Engineer: The target is a Ppx/GppA phosphatase domain-containing protein, possibly just one domain of it: MTSPTVALHIGSEQTEITVRQENGDVTQLRLTLGSQLTSLGYFRHSPPTPDEMENAIMAVEDEIMRVRHDIPTNAKLTSADNDIRALARLAGVAENEQMPLSVEAVERTFDRLALVINGHPASFEGIPDGNDFAATLLILREFMHHLQFGEVVVKGAKFVL

The starting minibinder is: SLKELEIFLRYKIRYPVRRFVYEILDSLGIDDDDDEDREIINEIINELTNIIVKKIIKMIMNQ

Predicted complex (target, then binder):
């Protein structure tokens, strides 16, 4: 018997969640969240202002809570997203075919983004310029926190299969 | 600055506040199924976050 798995894809215009149950049943969920959709919808400045980020946090939380009951609490979280893999490298995870990115590392990276939002240079914090990165990090942070995932294992495309 | 500290606190406080509120709602069997209920929940979370942050800032200023 294998644990349920959840595959997360944060696309530019939508976020897709694929739930594979222990019995092999597959459910696919779509959220109106995305790196470009969310950044263009909430971030008018680059970097976002503190108020813009707070509003985005609330909107992302609201969307994620809509599917809370569809996500198994004992599932393993995975992603094949290149942007999440890049985030894992930024957070100090050793490059490998499977890269475990903890929620604690995601939170520390969000703290660095918060410094940039408060006026610190992005280059000094090692944060990529661009609101799409900020939106991706936000969506991942809220997803992991509110659905209680302690880790996402980032895989290459061939290993997701 | 105190404004920067307030912003950091708001980002840090929102998650545990939302978790606490939903734990209470779950224990009472209250669903968040419609948009009106979600608006009320978000108002509660915002007000609790504001209160907690302002009280913590006041404590820091008194030291």
């Amino acid at each position: 018997m294998t644990s349920p798995t959840v595959a997360l894809h944060i696309g530019s215009e939508q976020t897709e969640i694929t739930v594979r149950q222990e019995n092999g049943d597959v459910t696919q969920l779509r959220l109106t969240l995305g790196s470009q959709l969310t950044s263009l919808g909430y971030f008018r400045h680059s970097p976002p202002t503190p108020d813009e980020m707070e509003n985005a946090i609330m909107a992302v939380e609201d969307e994620i809570m809509r599917v809370r009951h569809d996500i198994p609490t004992n599932a393993k979280l995975t992603s094949a997203d290149n942007d999440i893999r890049a985030l894992a490298r930024l957070a100090g995870v050793a490059e490998n075919e499977q890269m475990p990115l903890s929620v604690e590392a995601v939170e520390r990276t969000f703290d660095r983004l918060a410094l940039v939002i408060n006026g610190h240079p992005a280059s000094f914090e090692g944060i990529p310029d661009g609101n799409d990165f900020a939106a991706t990090l936000l969506i991942l942070r809220e997803f992991m926190h509110h659905l209680q995932f302690g880790e996402v294992v980032v895989k290459g495309a061939k290993f997701v299969l | 600055s105190l404004k920067e500290l307030e912003i950091f606190l708001r980002y840090k406080i929102r998650y545990p506040v939302r978790r606490f509120v939903y734990e209470i709602l779950d224990s009472l069997g209250i669903d968040d199924d419609d948009d009106e209920d979600r608006e009320i929940i978000n108002e509660i979370i915002n007000e609790l976050t504001n209160i907690i942050v302002k009280k913590i800032i006041k404590m820091i200023m008194n030291q």

Analyst: All structures and binding effects here are computed rather than measured, and may be mistaken.

Engineer: The first step changes the binder's tyrosine 11 to phenylalanine and isoleucine 45 to valine. Tyr11, in helix 1, lies among the target's Met53, Glu54, Ile57, Phe110 and Ala114 and hydrogen-bonds to Pro50's backbone. Ile45, in helix 2, has no lasting contact. Does the binder attach better afterward?

Analyst: Yes, it is predicted to attach better, and this becomes the parent. Phe11 loses the Pro50 bond but keeps the packing and a backbone hydrogen bond to the target's Arg141, while Val45 stays clear of the target. A plain ring may suit this largely hydrophobic pocket, though neither mutation is isolated.

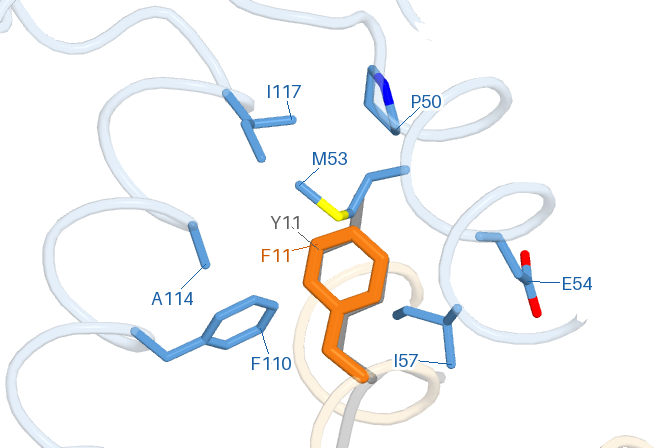
Tyrosine 11 to phenylalanine near the target's Pro50, Met53, Ile57 and Phe110, with the old side chain gray, the new one orange and target residues blue. The close-ups each come from a single predicted structure, whose polar contacts are dashed; some don't hold up in repeat predictions, and the text doesn't count them.

Engineer: Binder Arg14 rests against the target's Met58 and forms a salt bridge with Glu61. Might arginine 14 to leucine bind more poorly?

Analyst: No, predicted binding is similar, so the parent stays. Leu14 sits against the target's Glu54, Ile57 and Met58, and this nonpolar contact may offset the lost bridge.

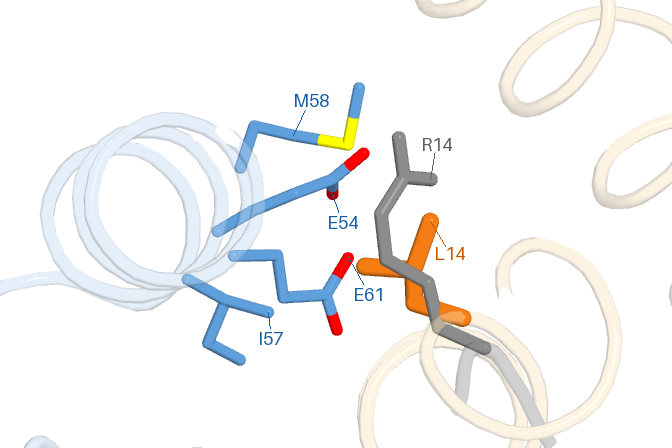
Arginine 14 to leucine, with the target's Glu54, Ile57, Met58 and Glu61.

Engineer: Hypothetically, would phenylalanine 11 to tyrosine in that pocket, plus arginine 14 to serine beside the target's Glu61, make binding worse or better?

Analyst: Worse, by the prediction. Tyr11 does not recover its Pro50 bond, and Ser14 only grazes the target's Ile57 and Glu61. Serine supplies neither arginine's charge nor leucine's bulk, although the returning hydroxyl could also matter.

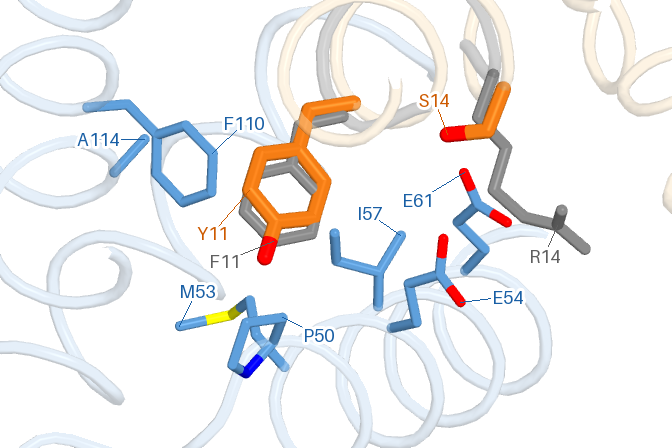
Phenylalanine 11 to tyrosine and arginine 14 to serine, near the target's Met53, Ile57, Glu61 and Phe110.

Engineer: Binder Arg18, in helix 1, pairs with the target's Glu61 and leans on Met65 and His146. How would you describe the impact of arginine 18 to glutamine?

Analyst: Negative, the prediction says. Gln18 hydrogen-bonds to His146 but gives up Glu61 and Met65. A shorter, neutral side chain apparently cannot replace arginine's reach and charge.

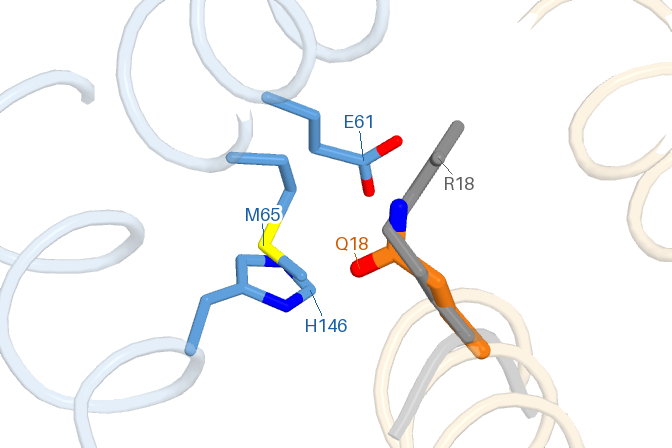
Arginine 18 to glutamine, with the target's Glu61, Met65 and His146.

Engineer: Binder Ile7, early in helix 1, touches the target's Pro50 and Asn118. Does isoleucine 7 to threonine improve attachment?

Analyst: Yes, better attachment is expected, and this is the new parent. Thr7 keeps both contacts and adds a hydrogen bond to Asn118, while binder Phe11 now reaches the target's Ile117. Threonine is branched like isoleucine, but its hydroxyl probably suits the neighboring amide better.

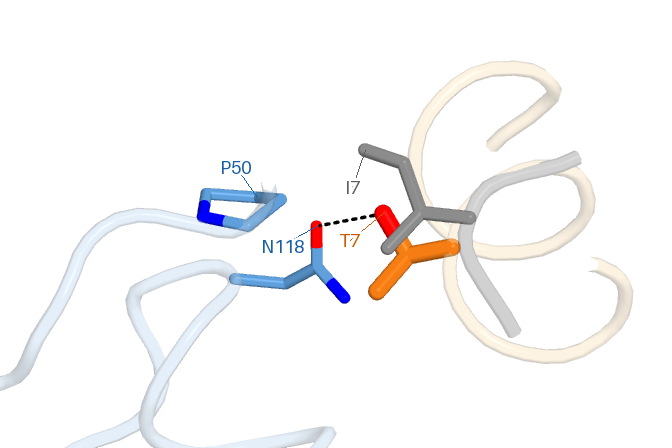
Isoleucine 7 to threonine, with the target's Pro50 and Asn118.

Engineer: The next step takes that threonine 7 to leucine, and aspartate 32 to tryptophan. Asp32, in the binder's loop, pairs with the target's Arg68. Might this variant bind more poorly?

Analyst: Yes, far poorer binding is expected. Leu7 retains only Pro50, and Trp32 lies against the target's Met65 and Arg68 without a charge to offer. Losing either polar interaction could be responsible, and new salt bridges elsewhere evidently do not compensate.

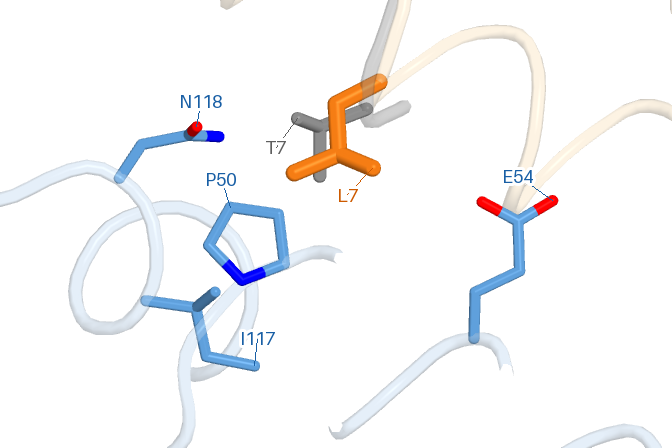
Threonine 7 to leucine, with the target's Pro50, Glu54, Ile117 and Asn118.

Engineer: Binder Arg10, in helix 1, lies along the target's Glu54 and forms a salt bridge with it. Would arginine 10 to glutamate be worse or better?

Analyst: Much worse, as modelled. Glu10 places a negative charge beside Glu54, probably turning attraction into repulsion. Nearby, binder Thr7 loses its hydrogen bond and Phe11 its Ile117 contact.

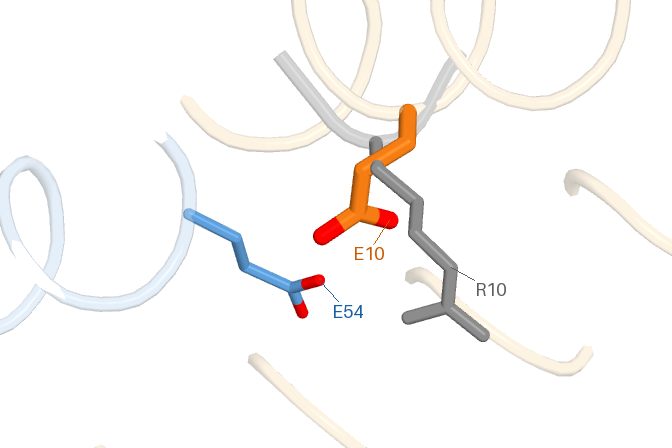
Arginine 10 to glutamate, with the target's Glu54.

Engineer: Binder Lys12, also in helix 1, bridges to the target's Glu107 and Asp111, as Arg14 does to Glu61. What is the impact of lysine 12 to serine with arginine 14 to aspartate?

Analyst: Strongly negative in the prediction, with no reliable placement of the binder. Two positive charges disappear and a negative one arrives against an acidic surface. That is a plausible cause, but the blame cannot be divided.

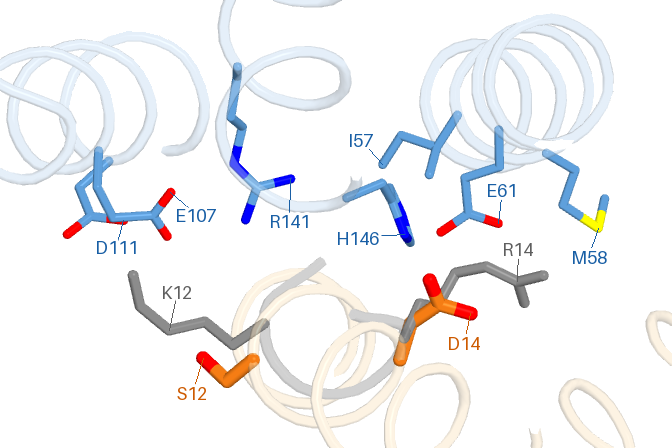
Lysine 12 to serine and arginine 14 to aspartate, overlaid on the parent's pose near the target's Glu61, Glu107 and Asp111.

Engineer: Binder Phe8, in helix 1, covers the target's Asp111, Ala114 and Leu115, and Arg14 still meets Met58 and Glu61. Do phenylalanine 8 to isoleucine and arginine 14 to tyrosine help it attach?

Analyst: No, it is predicted to attach far less well, and its position becomes uncertain. Isoleucine may cover less surface, or a rigid ring may fit badly at 14, but there are no dependable contacts to check.

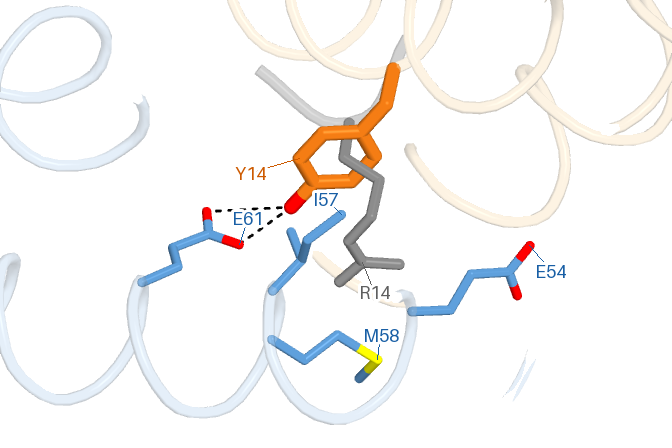
Arginine 14 to tyrosine, with the target's Glu54, Ile57, Met58 and Glu61.

Engineer: Might phenylalanine 8 to alanine, at that same patch, bind more poorly when combined with arginine 18 to glutamine, beside the target's Glu61, Met65 and His146?

Analyst: Yes, poorer binding is expected. Ala8 makes no persistent contact, and Gln18 holds only a hydrogen bond to His146. Glutamine alone was already unfavorable in an earlier parent, so the cost of removing the ring is unclear.

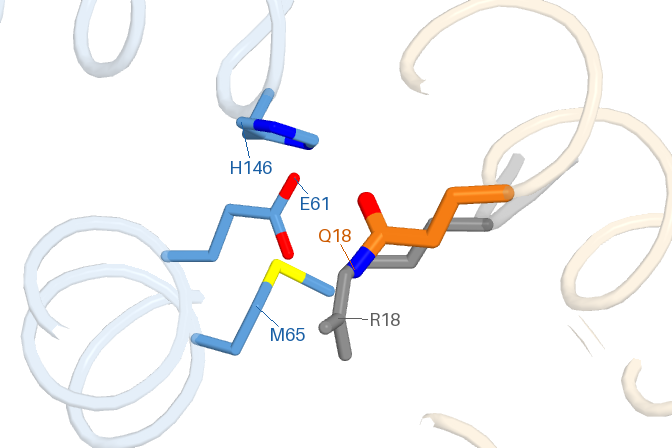
Arginine 18 to glutamine, with the target's Glu61, Met65 and His146.

Engineer: Binder Arg14 and Asp32 pair with the target's Glu61 and Arg68, respectively. Would arginine 14 to tyrosine plus aspartate 32 to tyrosine be worse or better?

Analyst: Far worse, in the model, with no trustworthy arrangement of the complex. Both side chains lose their charge. Aromatic rings have now accompanied large predicted losses twice at each position, which suggests a poor fit, though always alongside another mutation.

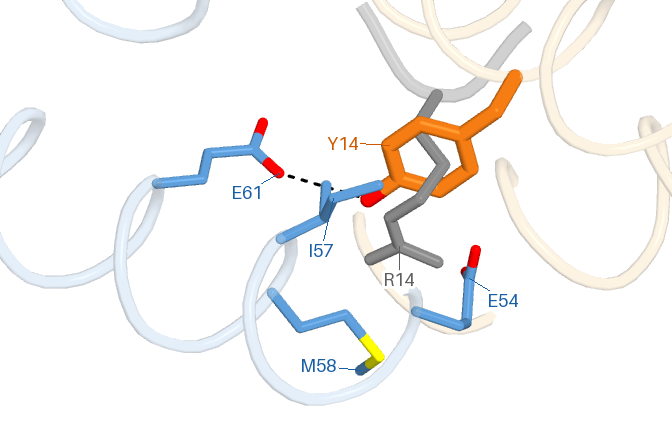
Arginine 14 to tyrosine, with the target's Glu54, Ile57, Met58 and Glu61.

Engineer: How would you describe threonine 7 to alanine with arginine 18 to isoleucine? The old binder residues bond to the target's Asn118 and Glu61, respectively.

Analyst: Very negative, the computation suggests, and it cannot place the binder with confidence. Neither replacement can make those side-chain bonds, so helix 1 may lose its hold at two separate points.

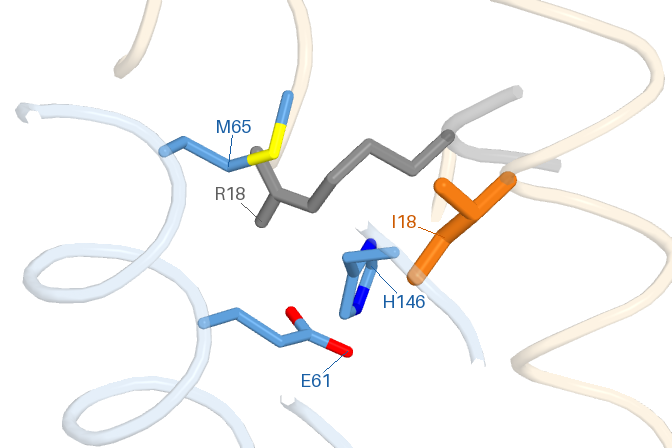
Arginine 18 to isoleucine, with the target's Glu61, Met65 and His146.

Engineer: Next come arginine 14 to methionine and aspartate 33 to asparagine. Binder Arg14 contacts the target's Met58 and Glu61, while Asp33, in the loop, only brushes His69. Does the binder attach better?

Analyst: Yes, it is predicted to, and both mutations enter the parent. Met14 settles against the target's Glu54, Ile57 and Met58, and Asn33 hydrogen-bonds to Arg68. Binder Asp26 gains a bridge to Arg68 as Asp32 loses one. Flexible methionine may fit this patch well, but leucine touched the same residues without a gain, so the loop may contribute.

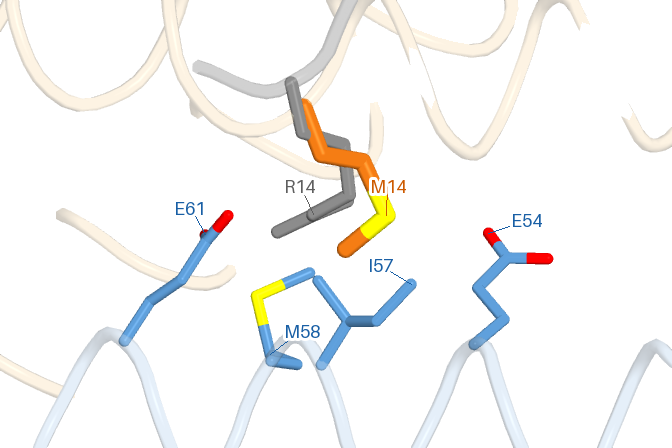
Arginine 14 to methionine, with the target's Glu54, Ile57, Met58 and Glu61.

Engineer: Binder Arg19, in helix 1, skims the target's His145, His146 and Gln148, and Asn46, in helix 2, skims Glu54 and Met58. Might arginine 19 to isoleucine with asparagine 46 to leucine bind more poorly?

Analyst: No, the model says it should bind better, making it the parent. Ile19 rests on His146 and Leu46 on Met58. In the loop, Asp32 regains Arg68 and Asn33 lets go. Replacing loosely engaged polar residues with hydrophobic packing probably helps, though either mutation could account for it.

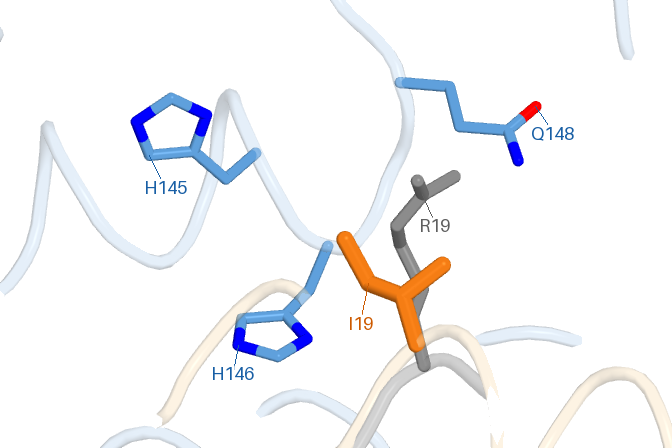
Arginine 19 to isoleucine, with the target's His145, His146 and Gln148.

Engineer: Binder Glu23, in helix 1, hardly reaches the target's Gln148, while Asn42, in helix 2, touches Met58. Would glutamate 23 to glutamine and asparagine 42 to tyrosine make things worse or better?

Analyst: Much worse, as predicted. Gln23 has no stable contact, and Tyr42 still touches Met58. Binder Thr7 and Tyr15 lose their packing against the target's Pro50 and Arg141, respectively. These small changes do not readily explain so large a drop.

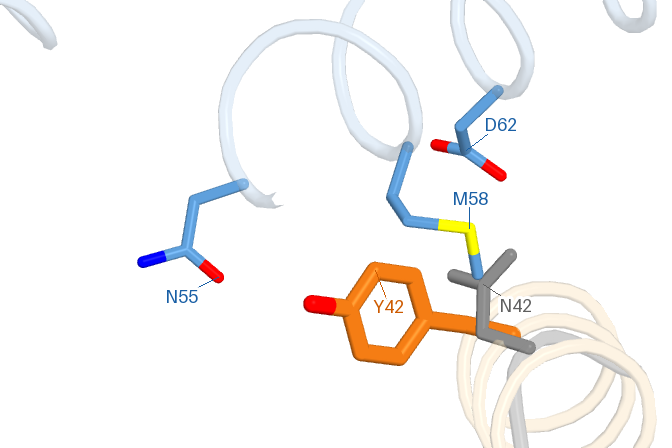
Asparagine 42 to tyrosine, with the target's Asn55, Met58 and Asp62.

Engineer: Binder Arg10 pairs with the target's Glu54, and Tyr22, in helix 1, lies on Met65 and Arg68. What is the impact of arginine 10 to lysine with tyrosine 22 to serine?

Analyst: Strongly negative, by the prediction, leaving no credible binding position. Lysine keeps the charge but lacks arginine's broad hydrogen-bonding tip, while serine removes the ring's packing surface. Either loss could matter.

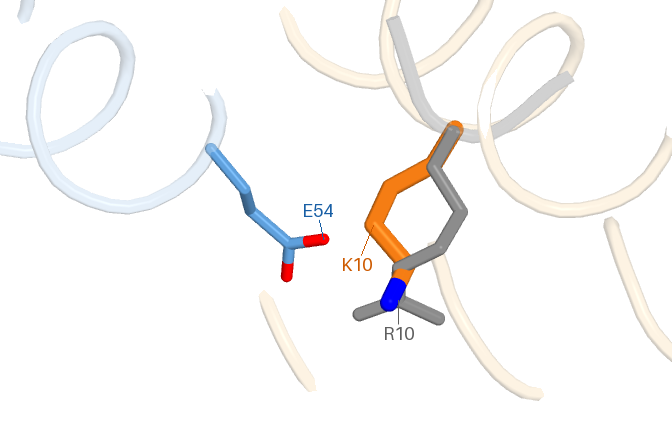
Arginine 10 to lysine, overlaid on the parent's pose, with the target's Glu54.

Engineer: Which design comes out best overall?

Analyst: The last parent, with Thr7, Phe11, Met14, Ile19, Asn33, Val45 and Leu46. It has a confidently modelled interface and is predicted to bind far better than the start: SLKELETFLRFKIMYPVRIFVYEILDSLGIDDNDDEDREIINEIVLELTNIIVKKIIKMIMNQ

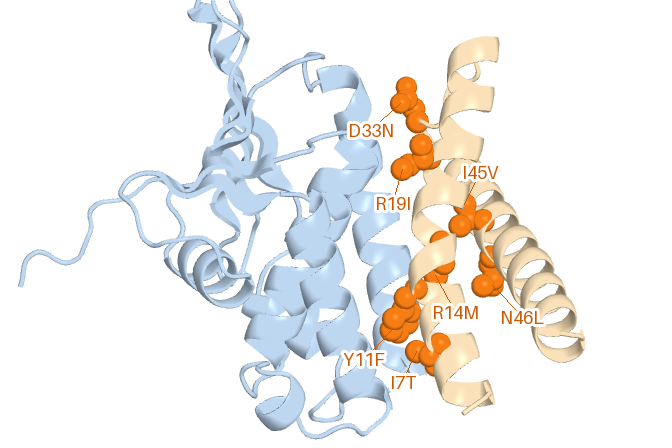
The whole final complex, with the target pale blue, the binder pale orange and side chains that differ from the start as orange spheres.

Engineer: What does this target want from a binder?

Analyst: The predictions favor a hydrophobic center on binder helix 1, with Phe11 among the target's Met53, Ile57, Phe110 and Ala114, and Met14 against Ile57 and Met58. Binder Tyr15 and Ile19 cover the target's His146, Tyr22 covers Met65, and helix 2 adds Val45 and Leu46 on Met58.

Around that center, they favor matched polar partners: binder Thr7 for the target's Asn118, Arg10 for Glu54, Lys12 for Glu107 and Asp111, Arg18 for Glu61, and aspartates at 26 and 32 for Arg68.

They most clearly disfavor a negative charge at binder position 10 and glutamine at 18. On weaker evidence from paired mutations, they also argue against serine, aspartate or tyrosine at 14, aromatic rings at 32 or 42, and shrinking Phe8, Lys12 or Tyr22.